# A nanobody against a Pseudomonas LysR-family helix-turn-helix protein

The surface this nanobody covers is formed mainly by two helices and a neighbouring stretch of loop and strand, with aromatic and aliphatic side chains lying among charged ones. It belongs to a regulatory helix-turn-helix protein of the LysR family from Pseudomonas.

Target sequence: MGAEAALLRESLLSELDLNLLLTFAVLYRECSVSKAARCLRLGQPAVSNALARLRLYFNDPLFKRGYRRMNPTAKATRIAEAIFPALQGVQEALRCAGSTCAPQR

Starting nanobody: QVQLQESGGGLVQPGGSLRLSCAASGDFSSIDVVGWYRQAPGHQRELVAVKKASGAIVYTESVKGRFTISRDNARKMVYLQMNSLKPEDTAVYYCNAYNVSVSGGRFSYNRYWGQGTQVTVSS

Here is the predicted structure of the unmutated complex.
Amino acid sequence: MGAEAALLRESLLSELDLNLLLTFAVLYRECSVSKAARCLRLGQPAVSNALARLRLYFNDPLFKRGYRRMNPTAKATRIAEAIFPALQGVQEALRCAGSTCAPQR
Amino acid sequence: QVQLQESGGGLVQPGGSLRLSCAASGDFSSIDVVGWYRQAPGHQRELVAVKKASGAIVYTESVKGRFTISRDNARKMVYLQMNSLKPEDTAVYYCNAYNVSVSGGRFSYNRYWGQGTQVTVSS
């Protein structure tokens, strides 16, 4: 009950699609655009574009380039750790609610 | 499953040093990220340091240059060396570990916390 987390607002959620959050989660785990692209089955330019949009949304570099790898910022780390359980919750909800159900089309 | 138990907290004067230890039991080899968080009375738990399996280390700005996180996989230990301690560093420190998997079409996130160890920096 004493959490100081920011309130979730519909305007915040409408500005950021779930695919960007998944891309962020994989980027944070892999610390590599090329590895994240392989995991997500995307081209590297698509992952780079997603990162650029995430940087704008969160107003933070999120990752800084080093010689061998990307280094996450402290803010990226806090964001990742809030997003991971959220993504797990969404996945579990979809699995439980309609594991055999595909949209008609 | 992983269980975490912190030790090494205590009372120290400003400028002093402490080394926090976190003993892990269970499947520590599966852990992708280890870290330390702290919570002072009336504040939210905040990141102190994380160390990723990729080799990346992140510190919150207020501890950078003073604290060092390390991980010993053979002994299943995580450490936080805290030097040049300040009254602002007074908090309960929590060891944290987690893994994340997105391969194979399944997302899995498993996070584990210790019970915390008190660090008090006062003259």
């Amino acid at each position: 009950m004493g959490a100081e987390a920011a309130l979730l607002r519909e305007s915040l959620l409408s500005e950021l699609d779930l695919n960007l959050l998944l891309t962020f989660a994989v980027l944070y785990r892999e610390c590599s655009v090329s590895k994240a692209a392989r995991c997500l089955r995307l081209g590297q330019p698509a992952v780079s574009n997603a990162l650029a949009r995430l940087r704008l949304y969160f107003n933070d570099p999120l990752f800084k380039r080093g010689y061998r790898r990307m280094n996450p910022t402290a803010k990226a780390t806090r964001i990742a750790e809030a997003i991971f359980p959220a993504l797990q919750g969404v996945q579990e909800a979809l699995r439980c609610a309609g594991s055999t159900c595909a949209p008609q089309r | 499953q992983v269980q975490l138990q912190e030790s090494g907290g205590g009372l120290v004067q400003p400028g002093g040093s402490l080394r926090l230890s976190c003993a892990a039991s269970g499947d520590f080899s599966s852990i992708d990220v280890v870290g330390w968080y702290r919570q002072a009375p009336g504040h939210q738990r905040e990141l102190v340091a994380v160390k990723k399996a990729s080799g990346a280390i992140v510190y919150t700005e207020s501890v950078k240059g003073r604290f060092t996180i390390s991980r010993d996989n053979a002994r299943k230990m995580v450490y936080l060396q805290m030097n040049s301690l300040k009254p602002e560093d007074t908090a309960v420190y929590y060891c944290n570990a987690y893994n994340v998997s997105v391969s194979g079409g399944r997302f899995s996130y498993n996070r584990y916390w210790g019970q915390g160890t008190q660090v008090t920096v006062s003259s």

Nothing here is measured in a laboratory: the structures and the effect of every substitution are computed. Numbering runs sequentially along each chain and follows no antibody scheme.

At the start, the binder's CDR2 loop meets target Tyr28, Cys31, Arg69 and Pro72. Its CDR3 loop lays Tyr98, Phe107 and Tyr109 around target Phe84, while framework Tyr37 hydrogen-bonds to target Glu81. Each candidate is made from, and compared with, the best design so far, called the baseline.

## The Arg69 loop and Phe84 helix of the target

With G55F/A56I/S108R, predicted affinity decreases. Binder Phe55 rests against target Arg69 but lacks the backbone hydrogen bond that glycine makes there, while Ile56 settles on target Cys31 and Pro72. Binder Arg108 only grazes the surface, and Arg106 comes close to the like-charged target Arg95. The lost bond or that repulsion may outweigh the added packing.

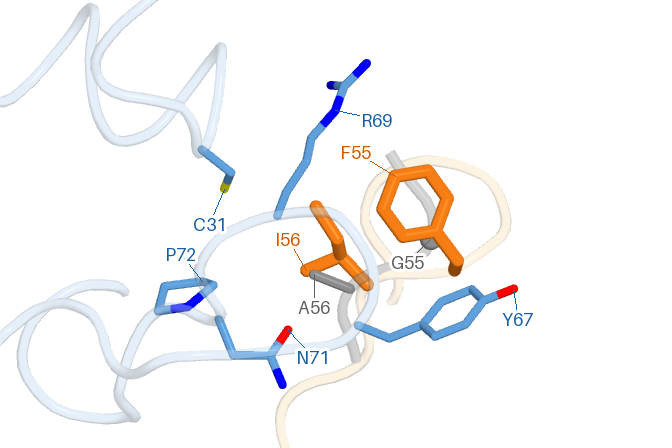
A56I and G55F near target Cys31, Arg69 and Pro72, with old side chains gray, new ones orange and target residues blue. Each close-up shows one of several predicted models, with close polar atoms joined by dashes; the description keeps to bonds found in a majority of the models.

Y98F/G105V/R106P is predicted to bind far worse, and the model finds no reliable placement for it. In the baseline, binder Tyr98 hydrogen-bonds to target Glu81, and phenylalanine lacks the hydroxyl for this. Valine and proline also restrict the CDR3 backbone, so the cause could equally be loop shape.

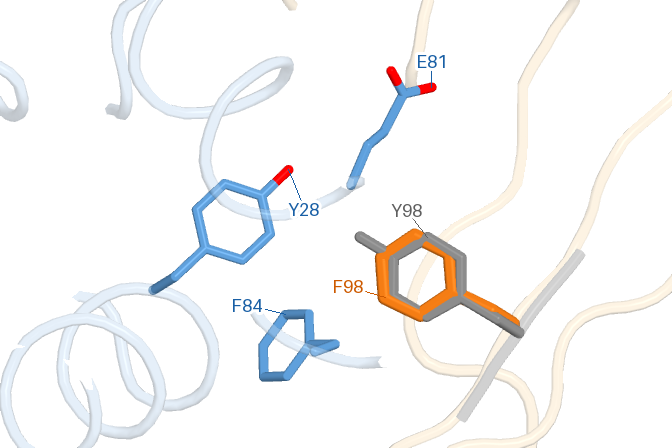
Y98F beside target Tyr28, Glu81 and Phe84.

S54N/Y109F is predicted to bind better and becomes the baseline. Binder Asn54 makes a backbone hydrogen bond to target Arg69, which serine only brushes. Phe109 keeps the packing on target Phe84 and Pro85 and the backbone bond to Gln88, so the tyrosine hydroxyl seems dispensable. Either substitution could account for the gain.

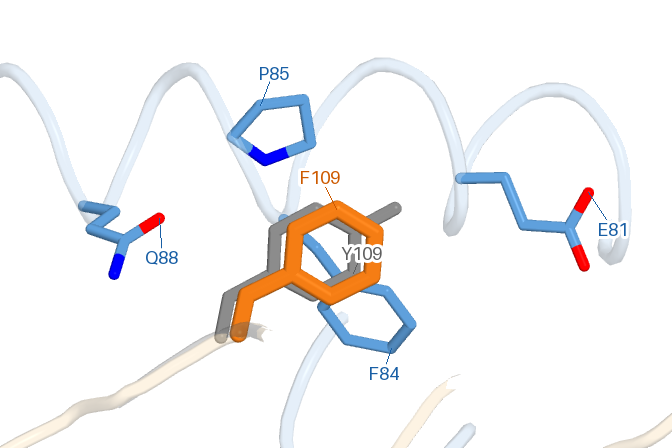
Y109F beside target Phe84, Pro85 and Gln88.

By the model, N54R/A56V/F109M is much less likely to bind. No dependable complex emerges, but the baseline suggests two difficulties: binder Arg54 would bring positive charge toward target Arg69, and Met109 would put a flexible chain where a flat ring covers target Phe84 and Pro85.

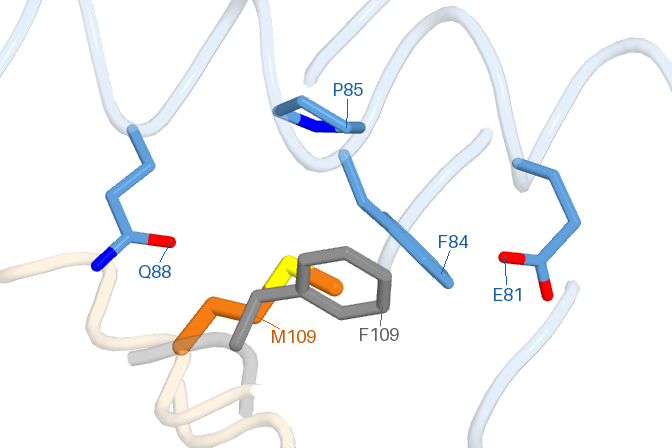
F109M near target Phe84, Pro85 and Gln88.

The single substitution I57A decreases predicted affinity. Neither side chain at this binder position touches the target consistently, yet binder Val100 loses its packing on target Arg29. Isoleucine may support the nanobody's own structure, though the contacts do not establish this.

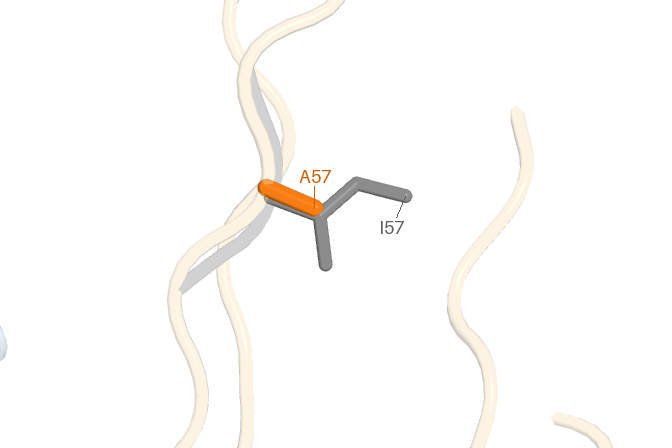
I57A, with no target residue near enough to be drawn.

For G55M/Y98S/F109S, predicted affinity decreases sharply, and the binding geometry becomes uncertain. Binder Tyr98 and Phe109 both lie against target Phe84 in the baseline. Two small, polar serines would probably leave that ring poorly covered, although Met55 may add to the loss.

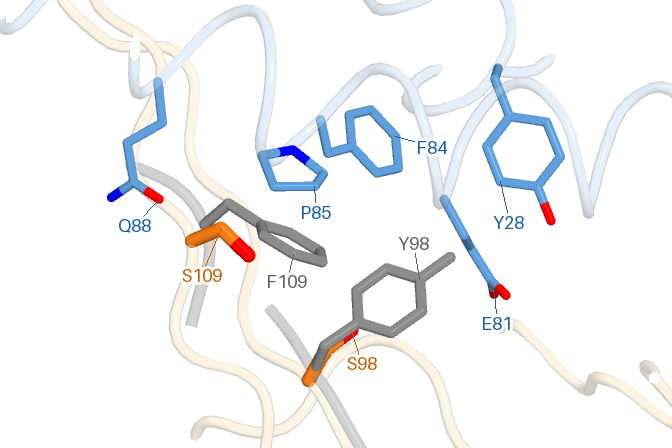
F109S and Y98S laid onto the baseline pose, near target Glu81, Phe84 and Pro85.

F109L alone is predicted to bind far worse. Leucine still reaches target Phe84 and Pro85 and keeps the backbone bond to Gln88. Nearby, binder Tyr98 loses its hydrogen bond and packing with target Glu81, while binder Tyr37 gains packing there. Hydrophobicity is apparently not enough at position 109, where a flat ring may both fit the helix and help position its neighbours.

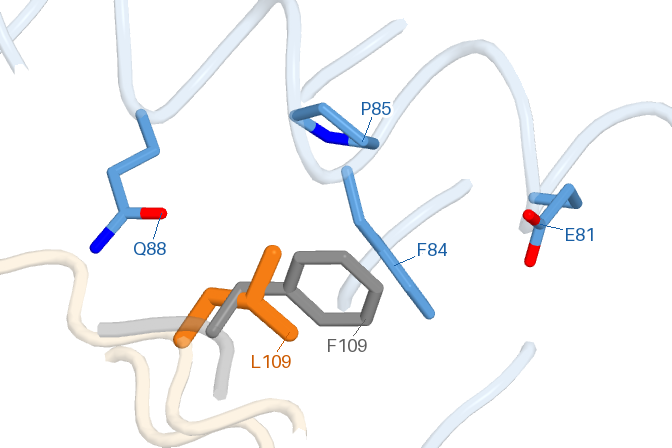
F109L among target Glu81, Phe84, Pro85 and Gln88.

## Around target Arg29 and along CDR3

V33I/N54H/S108K makes the nanobody much less likely to bind, by the model. Binder His54 leans on target Arg69 without asparagine's backbone hydrogen bond, Ile33 scarcely reaches target Tyr28, and Lys108 finds no lasting partner. Binder Val100 also slips off target Arg29. These losses may contribute, but no single substitution can be blamed.

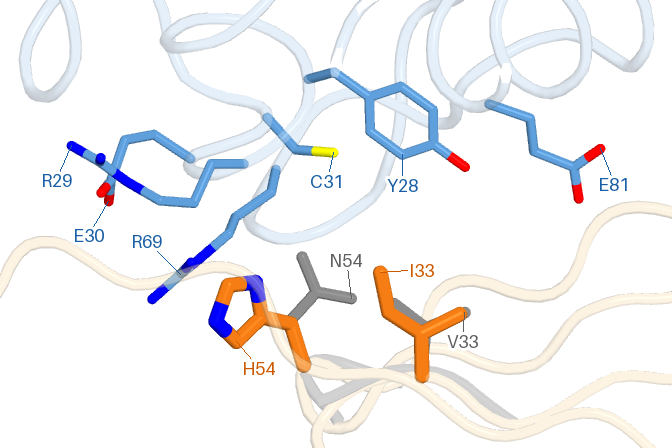
N54H and V33I near target Tyr28, Arg29, Arg69 and Glu81.

A large decrease in predicted affinity follows G55V/R106W/F109G, which the model cannot dock with confidence. Tryptophan removes the positive charge near target Arg95, but glycine strips away the whole ring at binder position 109. Since even leucine serves poorly there, this is a plausible cause.

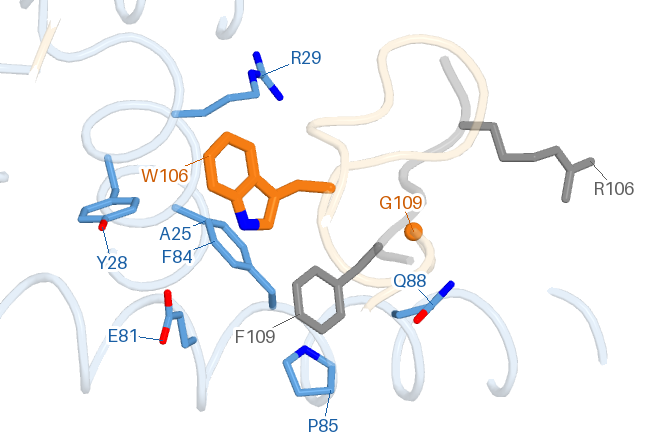
R106W and F109G laid onto the baseline pose, with target Arg29, Phe84, Pro85 and Gln88.

The V58M/V100I candidate is predicted to bind worse. Both side chains reach further: binder Met58 adds target Thr77, and Ile100 adds target Ala25, Tyr28 and a backbone bond to Arg29. However, binder Tyr98 leaves target Phe84 and hydrogen-bonds to Tyr28, and binder Leu47 loses target Arg78. The extra bulk may win contacts by displacing useful ones.

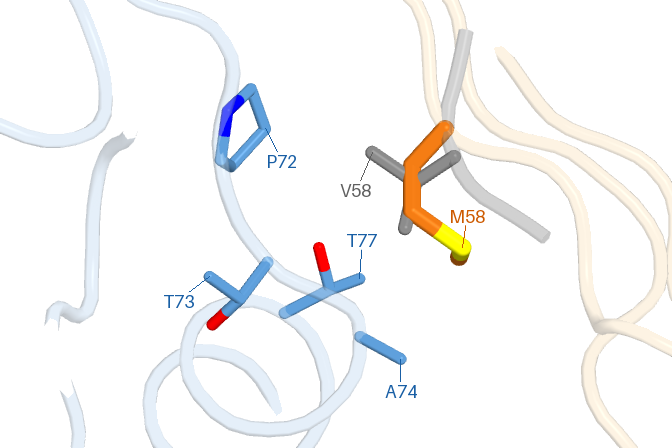
V58M beside target Pro72, Ala74 and Thr77.

Predicted affinity decreases greatly with K52V/V100E/F107A, and no trustworthy arrangement is found. Alanine removes the binder ring that spans target Phe84, Leu87 and Gln88. Binder Glu100 might pair with target Arg29, but it would also place a charge against nonpolar Phe84. The effect of Val52 cannot be separated from these.

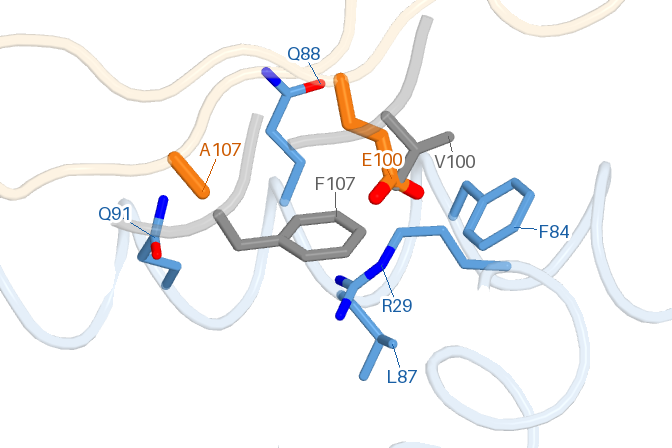
F107A and V100E laid onto the baseline pose, near target Arg29, Phe84 and Leu87.

K52R/F107Y is far less likely to bind, by the model, which leaves its position on the target unresolved. Both substitutions are conservative, yet both add size. Binder Arg52 may not fit where lysine meets target Tyr28 and Cys31, and the hydroxyl of binder Tyr107 may lack room or a partner near target Leu87.

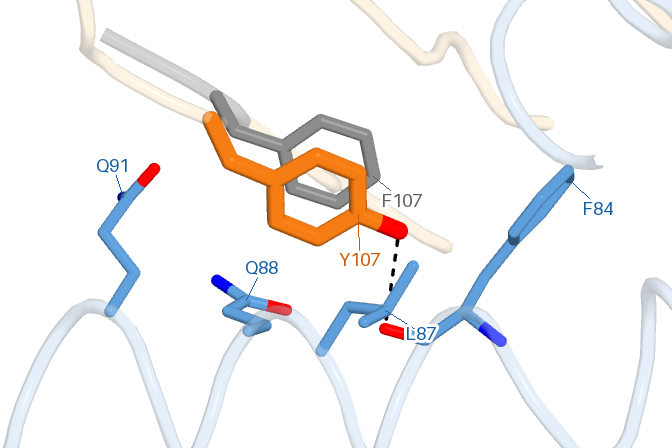
F107Y beside target Phe84, Leu87, Gln88 and Gln91.

## CDR2 and the patch around target Cys31

With K52P/A53T/G56 in place of the original residues, that is, K52P/A53T/A56G, predicted affinity increases, and all three are carried forward. Binder Pro52 keeps contact with target Cys31 but gives up lysine's packing and hydrogen bond at Tyr28. Gly56 gains a backbone bond to target Asn71, while Thr53 only skims target Arg69. Elsewhere, binder Asp32, Tyr37 and Asn54 gain packing on target Arg29, Glu81 and Glu30, respectively, and binder Tyr98 lets go of Glu81. The interface seems to resettle, with no one substitution clearly responsible.

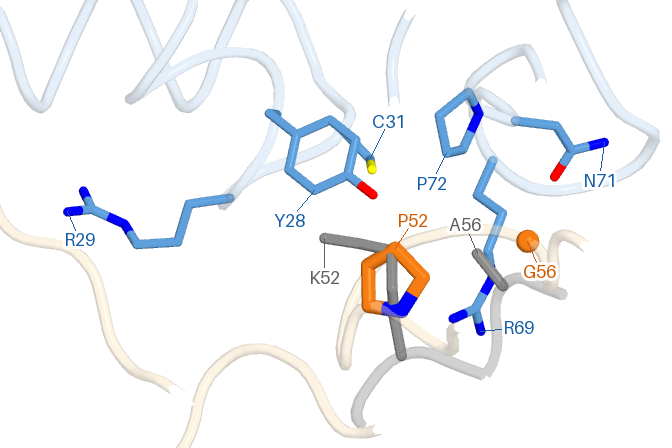
K52P and A56G near target Tyr28, Cys31 and Asn71.

P52I is predicted to bind better still and joins the baseline. Where proline packs only against target Cys31, isoleucine reaches Tyr28, Arg29, Cys31 and Pro72. The backbone bond from binder Gly56 to target Asn71 disappears, which suggests that filling this largely nonpolar patch is worth more than that bond.

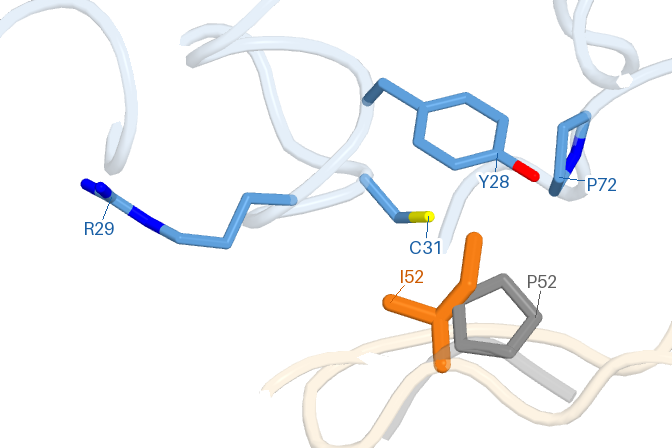
P52I among target Tyr28, Arg29, Cys31 and Pro72.

I52Y/G105R/R111W brings a steep decrease in predicted affinity, with no credible docking. Tyrosine may be too large for the space binder Ile52 fills. Binder Gly105 and Arg111 hardly touch the target in the baseline, but replacing them could alter the shape of CDR3.

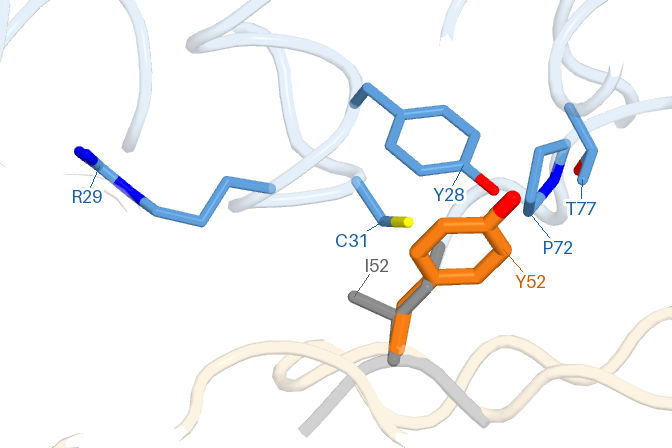
I52Y laid onto the baseline pose, near target Tyr28, Cys31 and Pro72.

## The aromatic side chains of CDR3

The model rates I52Y/F107R/F109Y much less likely to bind and offers no firm structure. Besides the possible crowding at binder position 52, Arg107 puts a charge where phenylalanine now lies against target Leu22, Phe84 and Leu87. Tyr109 docks in the starting design, so it is the least likely explanation.

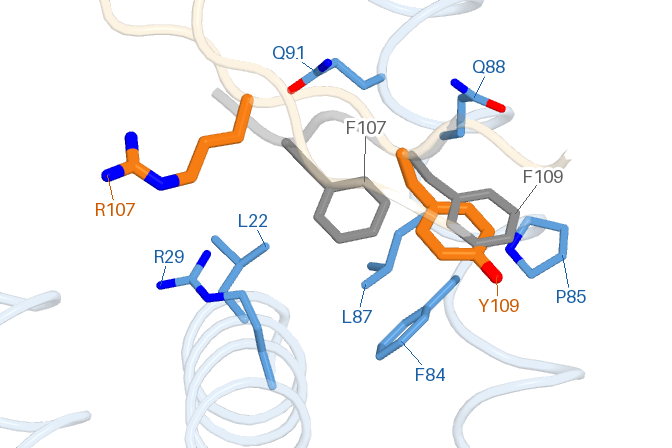
F107R and F109Y laid onto the baseline pose, near target Leu22, Phe84, Pro85 and Leu87.

I52V/V102T/F107L is predicted to bind worse. Binder Val52 keeps target Tyr28 and Cys31 but loses Arg29 and Pro72. Thr102 gains a hydrogen bond to target Arg29 and loses Leu22, while binder Leu107 reaches neither target Leu22 nor Phe84. The bond from binder Asn54 to target Glu30 also goes. Thinner nonpolar packing is a reasonable explanation.

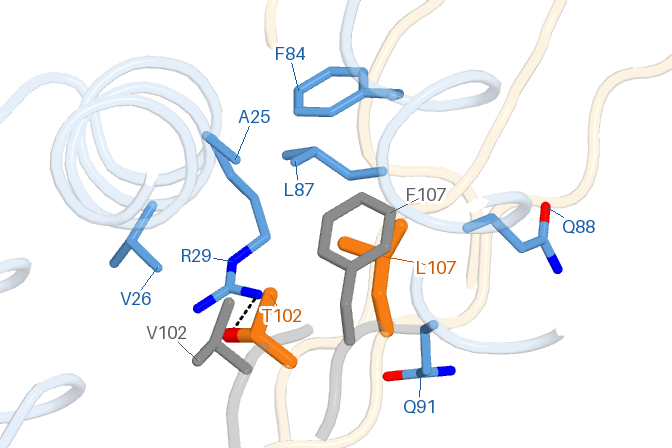
F107L and V102T near target Val26, Arg29, Phe84 and Leu87.

For N54Y/F107Y/R111F, the decrease in predicted affinity is large, and the modelled complex is too uncertain to read. Tyr54 replaces a binder asparagine that hydrogen-bonds to target Glu30, and Tyr107 again brings a hydroxyl toward nonpolar target surface. Both candidates containing F107Y fare very poorly, though neither isolates it.

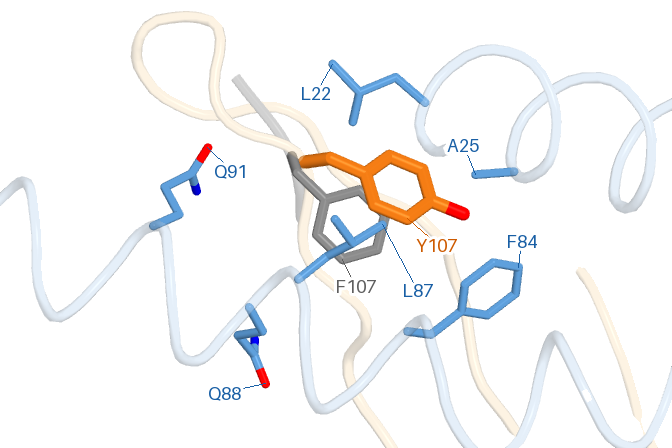
F107Y laid onto the baseline pose, beside target Leu22, Phe84 and Leu87.

Y98H/F109Y is less likely to bind, by the model. The smaller, more polar binder His98 makes only glancing contact with target Phe84, against which tyrosine packs. Binder Tyr109 retains target Phe84, Pro85 and the backbone bond to Gln88, but no longer packs against Gln88. Either change may loosen the fit along this helix.

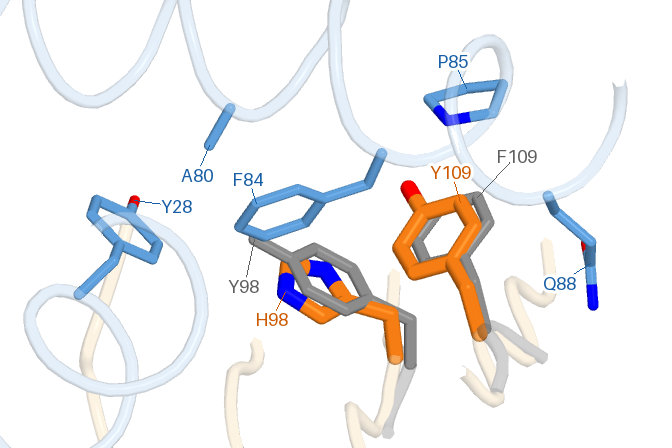
F109Y and Y98H near target Tyr28, Phe84, Pro85 and Gln88.

## The whole interface

The best design overall carries K52I/A53T/S54N/A56G/Y109F. It is predicted to bind far better than the starting nanobody, and its interface is modelled with confidence.

Final sequence: QVQLQESGGGLVQPGGSLRLSCAASGDFSSIDVVGWYRQAPGHQRELVAVKITNGGIVYTESVKGRFTISRDNARKMVYLQMNSLKPEDTAVYYCNAYNVSVSGGRFSFNRYWGQGTQVTVSS

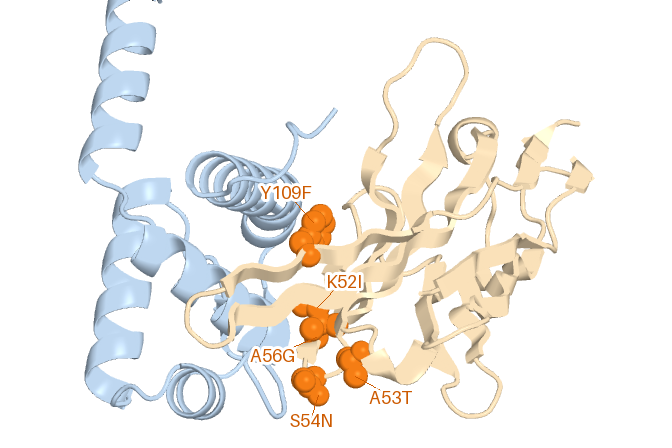
The final complex, with the target pale blue, the binder pale orange and side chains that differ from the start as orange spheres.

The predictions favor a binder that surrounds target Phe84 with aromatic rings: Tyr98, Phe107 and Phe109, the latter two also making backbone hydrogen bonds to target Gln91 and Gln88. The evidence for a ring is strongest at position 109, since positions 98 and 107 change only alongside others. In CDR2, they favor isoleucine at position 52, a branched nonpolar side chain long enough to span target Tyr28, Arg29, Cys31 and Pro72.

Around these two patches, the favored residues are mostly compact. Binder Asn54 and Gly55 hydrogen-bond to target Glu30 and Arg69, and valines at binder positions 50, 58, 100 and 102 supply modest packing, while framework Tyr37 holds target Glu81. The predictions argue against small or nonaromatic replacements for the CDR3 rings and against trimming binder Ile57. Less certainly, they disfavor a hydroxyl or charge at position 107 and large side chains such as tyrosine or arginine at positions 52 and 54, and they give no reason to add bulk merely to gain contacts.